The target is a bacterial DUF3795 domain-containing protein, or possibly one domain of it. The site of interest is mostly helical, with adjoining loops, and mixes charged and hydrophobic side chains. The binder is a nanobody.

Target sequence: MEEKITLCGDNCLVCPRYNAKSDEELKKVAELWYRVGWRNTVVSNVEISCLGCSSHKQCTYRLVECIQEHNVNKCNQCRKYPCEKINHMLIRSEEYKRNCKIKCSHEEYSILEKAFFEKEINLAK

Starting nanobody: QVQLVESGGGLVQAEGSLRLSCLVSGDISNDFSGGWYRQAPGKQREFVARISDDGSTGYADSVRGRFTISKDNSKKTLYLQMGSLQPEDTAVYYCRLIEYQIYWGQGTQVTVSS

All structures and outcomes here are computed predictions, not measurements. Numbering runs sequentially along each chain, without an antibody scheme. Each variant makes swaps in the incumbent, the best binder so far, and is compared with it.

Problem: CDR1 residue F32 has no steady target contact. Would F to Y at position 32 be a predicted step backward?

Solution: No, a step forward, and the variant becomes the incumbent. Y32 makes no steady contact either. Binder Y100 and the E99 backbone now engage target R98, while binder D53 loses its salt bridge to target K97. The benefit may come indirectly, through loop positioning.

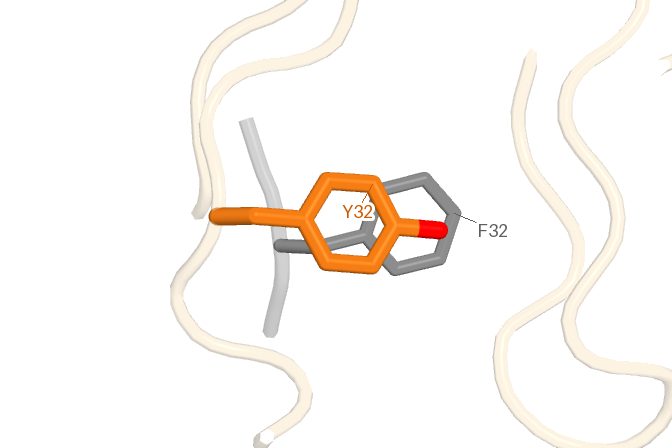
F to Y at position 32, old side chain gray and new orange, with no target residue (blue in these close-ups) near enough to draw. In every panel, a dashed line is a polar contact in that particular model; a bond that most other predictions lack is treated as absent in the text.

Problem: Binder D54 lies near like-charged target E113, R96 salt-bridges target E120, and I98 packs against target L90, I91 and E94. Do D to Y at position 54, R to S at 96 and I to Y at 98 give poorer predicted binding?

Solution: Yes, far poorer. No reliable pose emerges. Losing the bridge and crowding the hydrophobic patch are both plausible causes.

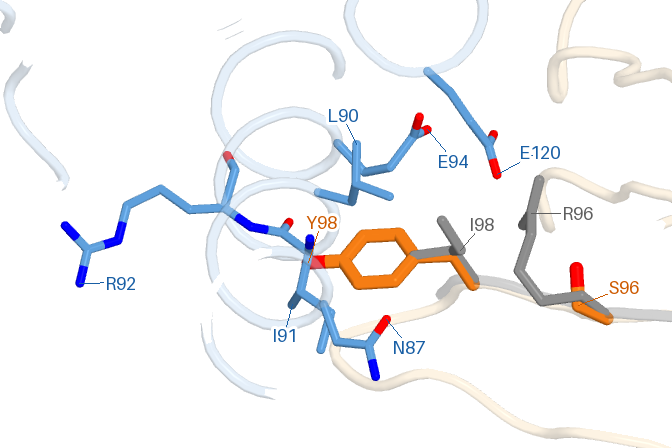
Y98 and S96 overlaid on the incumbent's pose, near target L90, I91, E94 and E120.

Problem: CDR2 residue R50 bridges target E94 and E120, rests against I121 and lies near like-charged K97. For R to E at position 50, indicate the direction of any predicted change in binding.

Solution: Sharply downward, with no dependable pose. This lone swap puts a negative charge between two target glutamates, probably turning attraction into repulsion.

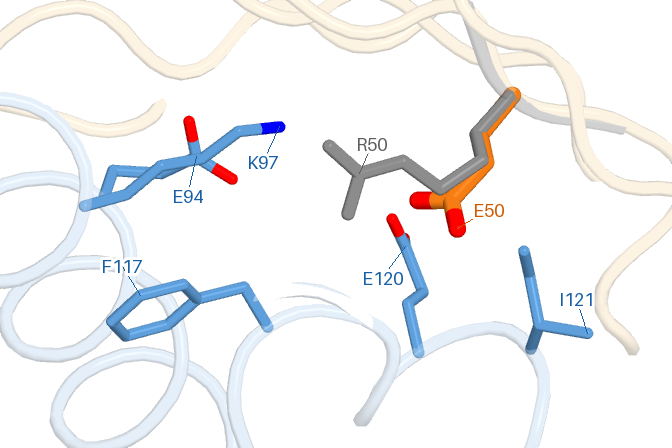
E50 overlaid on the incumbent's pose, near target E94, K97, E120 and I121.

Problem: Binder S33 grazes target E94, S52 hydrogen-bonds to target K97, and I98 sits on the L90 and I91 patch. Characterise the predicted outcome of S to K at position 33, S to G at 52 and I to F at 98.

Solution: Greatly impaired binding, and the binder cannot be placed with confidence. Lysine or phenylalanine may be too bulky here, but neither is tested alone.

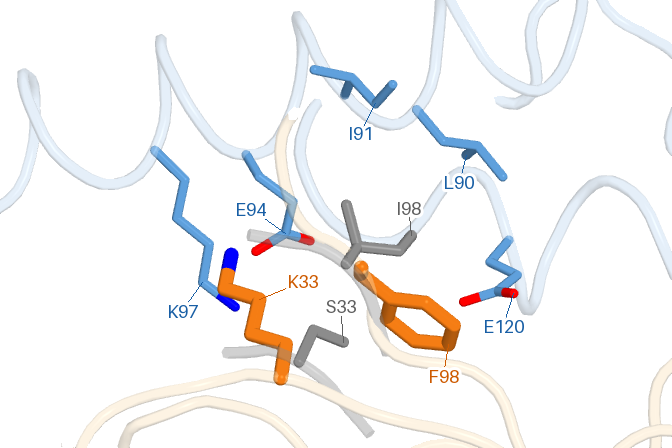
F98 and K33 overlaid on the incumbent's pose, near target L90, I91, E94 and K97.

Problem: Binder R50 pairs with target E94 and E120, and Y100 leans on target R98. With R to L at position 50 and Y to D at 100, is the variant predicted to bind more tightly?

Solution: No; binding is far weaker, and the pose is uncertain. Leucine cannot form either salt bridge, a likely cause, though D100 may contribute.

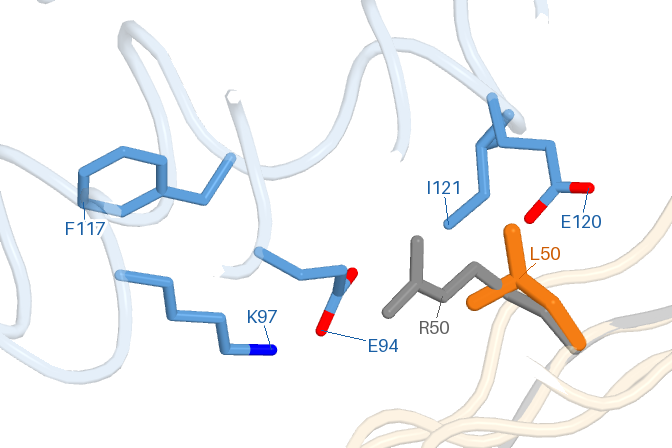
L50 overlaid on the incumbent's pose, near target E94, E120 and I121.

Problem: In CDR3, R96 bridges target E120 and Y100 contacts target R98. Determine whether predicted binding rises after R to K at position 96 and Y to L at 100.

Solution: No, it falls. K96 keeps the bridge, but L100 only brushes target I91 and R98. Binder S33 gains a hydrogen bond to target E94, while binder Y37 and R45 lose packing on target P82, and I98 on target L90. Preserving charge apparently does not guarantee the surrounding fit.

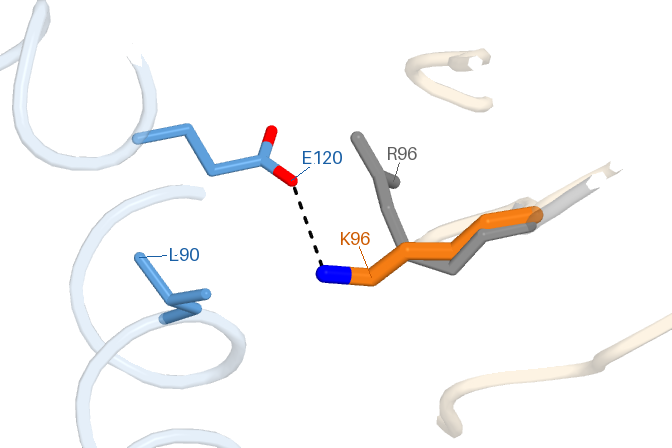
R to K at position 96, with target L90 and E120.

Problem: CDR1 residue N30 has no lasting target contact. Would N to D at position 30 set predicted binding back?

Solution: No, it is more like standing still, so the incumbent stays. D30 also makes no steady contact, which probably explains why its charge matters little.

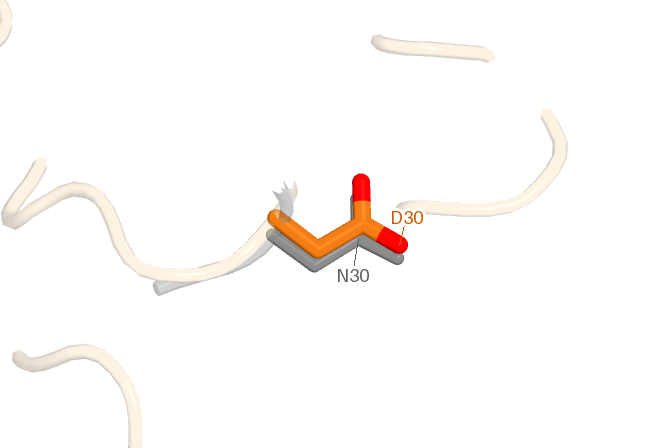
N to D at position 30, with no target residue near enough to draw.

Problem: Binder R96 pairs with target E120, and I102 packs against target N87 and I91. With R to D at position 96 and I to T at 102, is the variant expected to bind less well?

Solution: Yes, much less well, with no trustworthy pose. Aspartate probably repels target E120, and threonine offers I91 less hydrophobic surface.

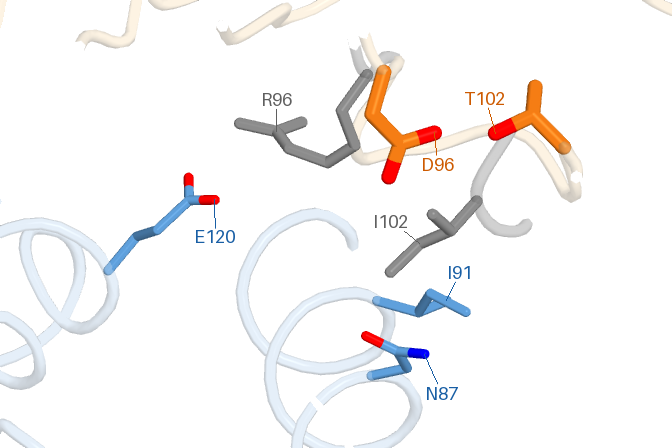
D96 and T102 overlaid on the incumbent's pose, near target N87, I91 and E120.

Problem: Binder S56 skims target E113, Y100 rests on target R98, and I102 on target N87 and I91. Which way does predicted binding move after S to T at position 56, Y to K at 100 and I to V at 102?

Solution: Upward, and all three swaps carry forward. T56 still skims target E113, K100 grazes target I91, and V102 keeps both packing partners. Binder S33 and D54 gain packing on target E94 and K101, respectively, while binder R45, D53 and I98 each lose a contact. These exchanges do not clearly explain the gain.

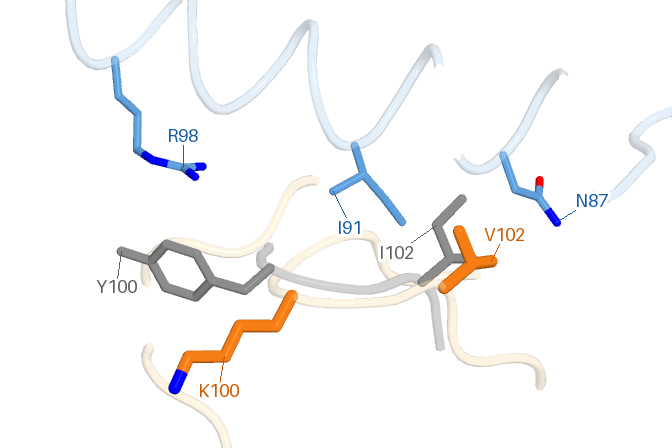
I to V at position 102 and Y to K at 100, with target N87, I91 and R98.

Problem: Binder S33 packs against target E94, R50 bridges target E94 and E120, and S52 bonds to target K97. Characterise predicted binding after S to N at position 33, R to H at 50 and S to Y at 52.

Solution: Severely impaired, with no convincing pose. Histidine, shorter and mostly neutral, probably cannot replace arginine's bridges, and tyrosine may add crowding.

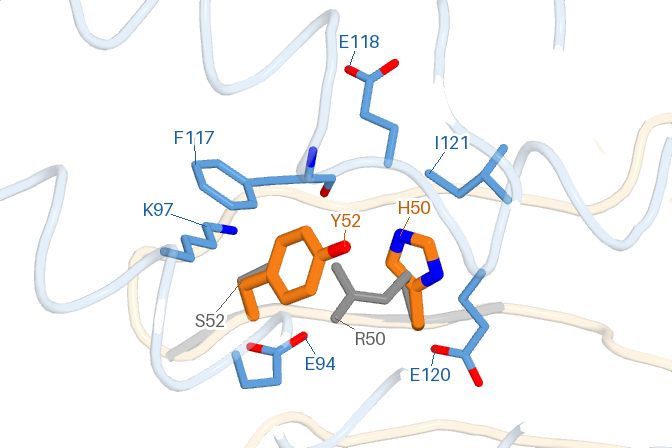
H50 and Y52 overlaid on the incumbent's pose, near target E94, K97 and E120.

Problem: Binder R50 holds both target glutamates, while G58 and Y59 lightly touch target I121. Do R to I at position 50, G to A at 58 and Y to I at 59 tighten predicted binding?

Solution: No; it is far weaker. I50 packs on target E120 and A58 on I121, while I59 has no steady contact. Binder D53 regains a bridge to target K101, but both bridges from position 50 vanish, as does the S52 hydrogen bond. Packing seems a poor substitute for charge pairing here.

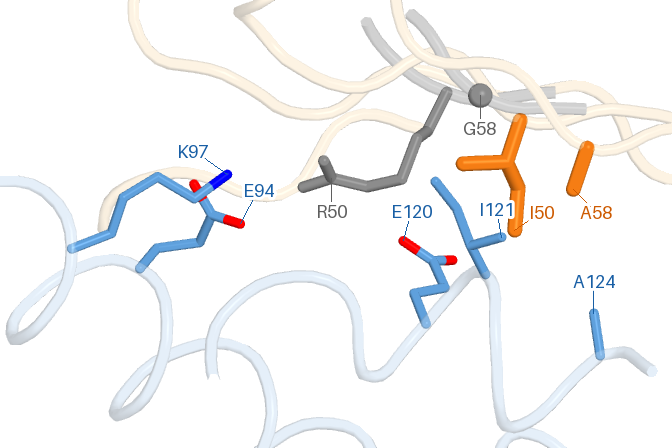
R to I at position 50 and G to A at 58, with target E94, E120 and I121.

Problem: Binder S52 hydrogen-bonds to target K97, while T56 and Y59 graze target E113 and I121, respectively. Determine whether predicted binding rises after S to G at position 52, T to N at 56 and Y to L at 59.

Solution: No, it stays about flat, and the incumbent remains. N56 and L59 keep the glancing contacts. G52 loses the bond, but binder D53 and D54 gain bridges to target K101 and K97, perhaps compensating.

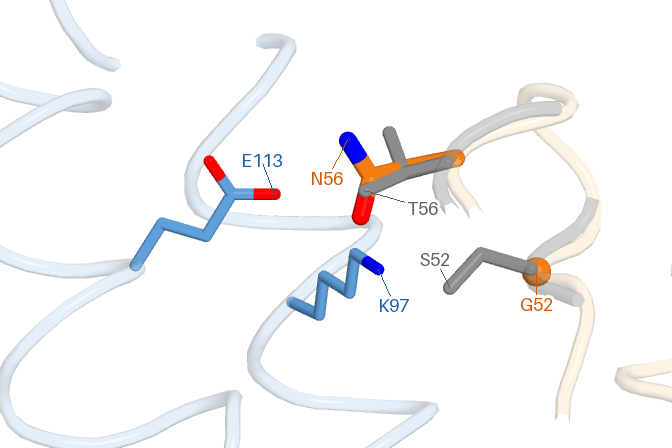
S to G at position 52 and T to N at 56, with target K97 and E113.

Problem: Neither I28 nor N30 in CDR1 steadily contacts the target. Would I to V at position 28 with N to D at 30 be a predicted step backward?

Solution: No, more like standing still, and neither is kept. Both new residues also lack steady contacts, suggesting a tolerant stretch of loop.

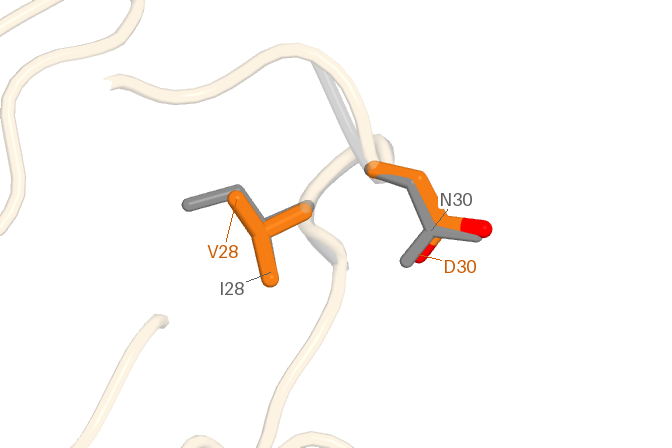
V28 and D30, with no target residue near enough to draw.

Problem: Binder R50 bridges target E94 and E120, D54 bridges target K101, and T56 brushes target E113. Do R to K at position 50, D to V at 54 and T to V at 56 give poorer predicted binding?

Solution: Yes, far poorer. K50 keeps target E120 and I121 but loses E94. V54 and V56 make only glancing contacts, and binder S52 loses its bond, although D53 picks up target K101. Arginine's broad charged tip may be needed to span both glutamates, but the swaps cannot be separated.

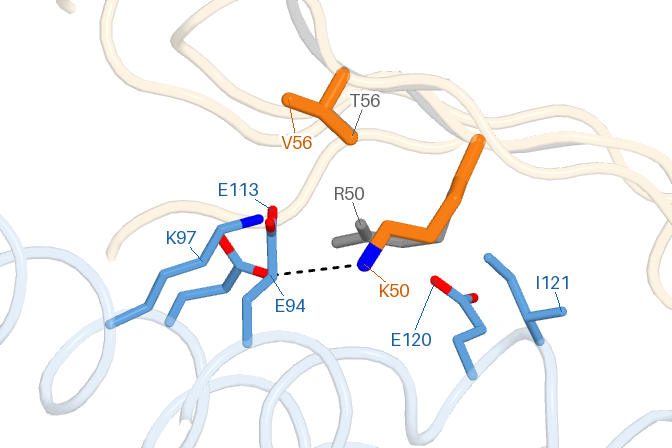
R to K at position 50 and T to V at 56, with target E94, E113 and E120.

Problem: Binder Y59 grazes target I121, R96 bridges target E120, and I98 packs against target L90 and I91. Indicate the direction of predicted binding after Y to P at position 59, R to Q at 96 and I to L at 98.

Solution: Downward. P59 still grazes target I121, and L98 adds packing on target N87. Q96 hydrogen-bonds to N87 instead of bridging E120, and binder R50 loses target E94. The lost bridges probably outweigh the new contacts.

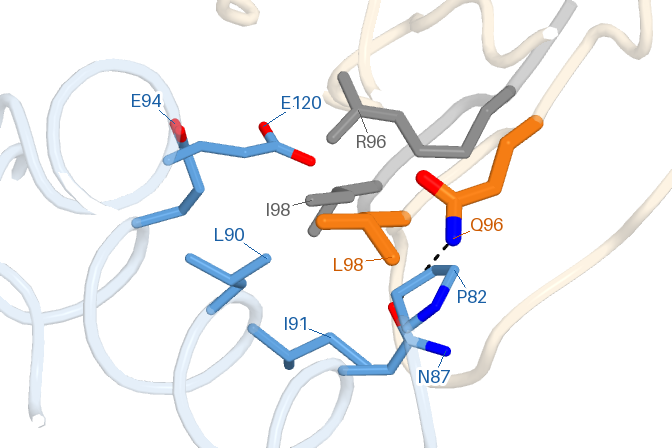
I to L at position 98 and R to Q at 96, with target N87, L90, I91 and E120.

Problem: Binder S33 rests against target E94, and E99 just reaches target I91. Characterise the predicted outcome of S to T at position 33 and E to A at 99.

Solution: Improved binding, and both swaps are kept. T33 packs against target E94 and also hydrogen-bonds to it, while A99 still only brushes I91. Threonine's methyl may help orient its hydroxyl, though removing a charge near hydrophobic I91 could also help.

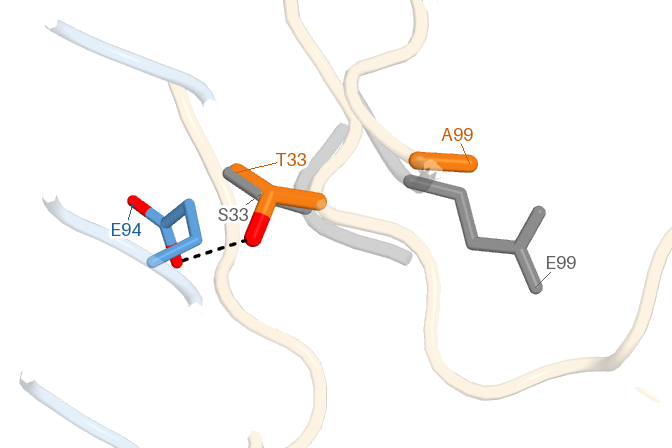
S to T at position 33 and E to A at 99, with target E94.

This variant is the best overall, carrying Y32, T33, T56, A99, K100 and V102. It is predicted to bind far better than the starting nanobody, with a confidently modelled interface.

Final sequence: QVQLVESGGGLVQAEGSLRLSCLVSGDISNDYTGGWYRQAPGKQREFVARISDDGTTGYADSVRGRFTISKDNSKKTLYLQMGSLQPEDTAVYYCRLIAKQVYWGQGTQVTVSS

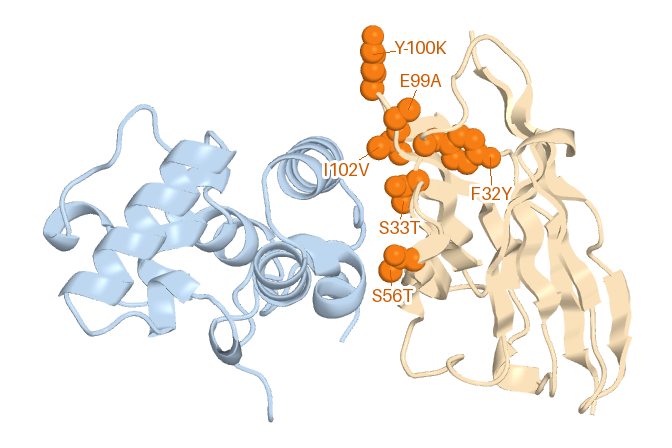
The final complex, target pale blue and binder pale orange, with side chains changed from the start as orange spheres.

The predictions favor arginines facing the target's acidic pair: binder R50 bridging E94 and E120, and R96 bridging E120. Every variant replacing either fares worse, even with lysine, although only R to E at position 50 is tested alone. A small hydroxyl-bearing residue suits position 33, beside target E94. Binder S52, D53 and D54 supply polar and acidic partners for target K97, R98 and K101, with some room for rearrangement.

Aliphatic I98 and V102 suit the target patch of N87, L90 and I91. Framework residues, never varied, complete the interface: Y37 and W104 on target P82, F47 on target E120, I121 and A124, and Q44 along target Q77 to R79. The predictions argue against losing either arginine, above all to an acid, and more tentatively against aromatics at 98 or long side chains at 33.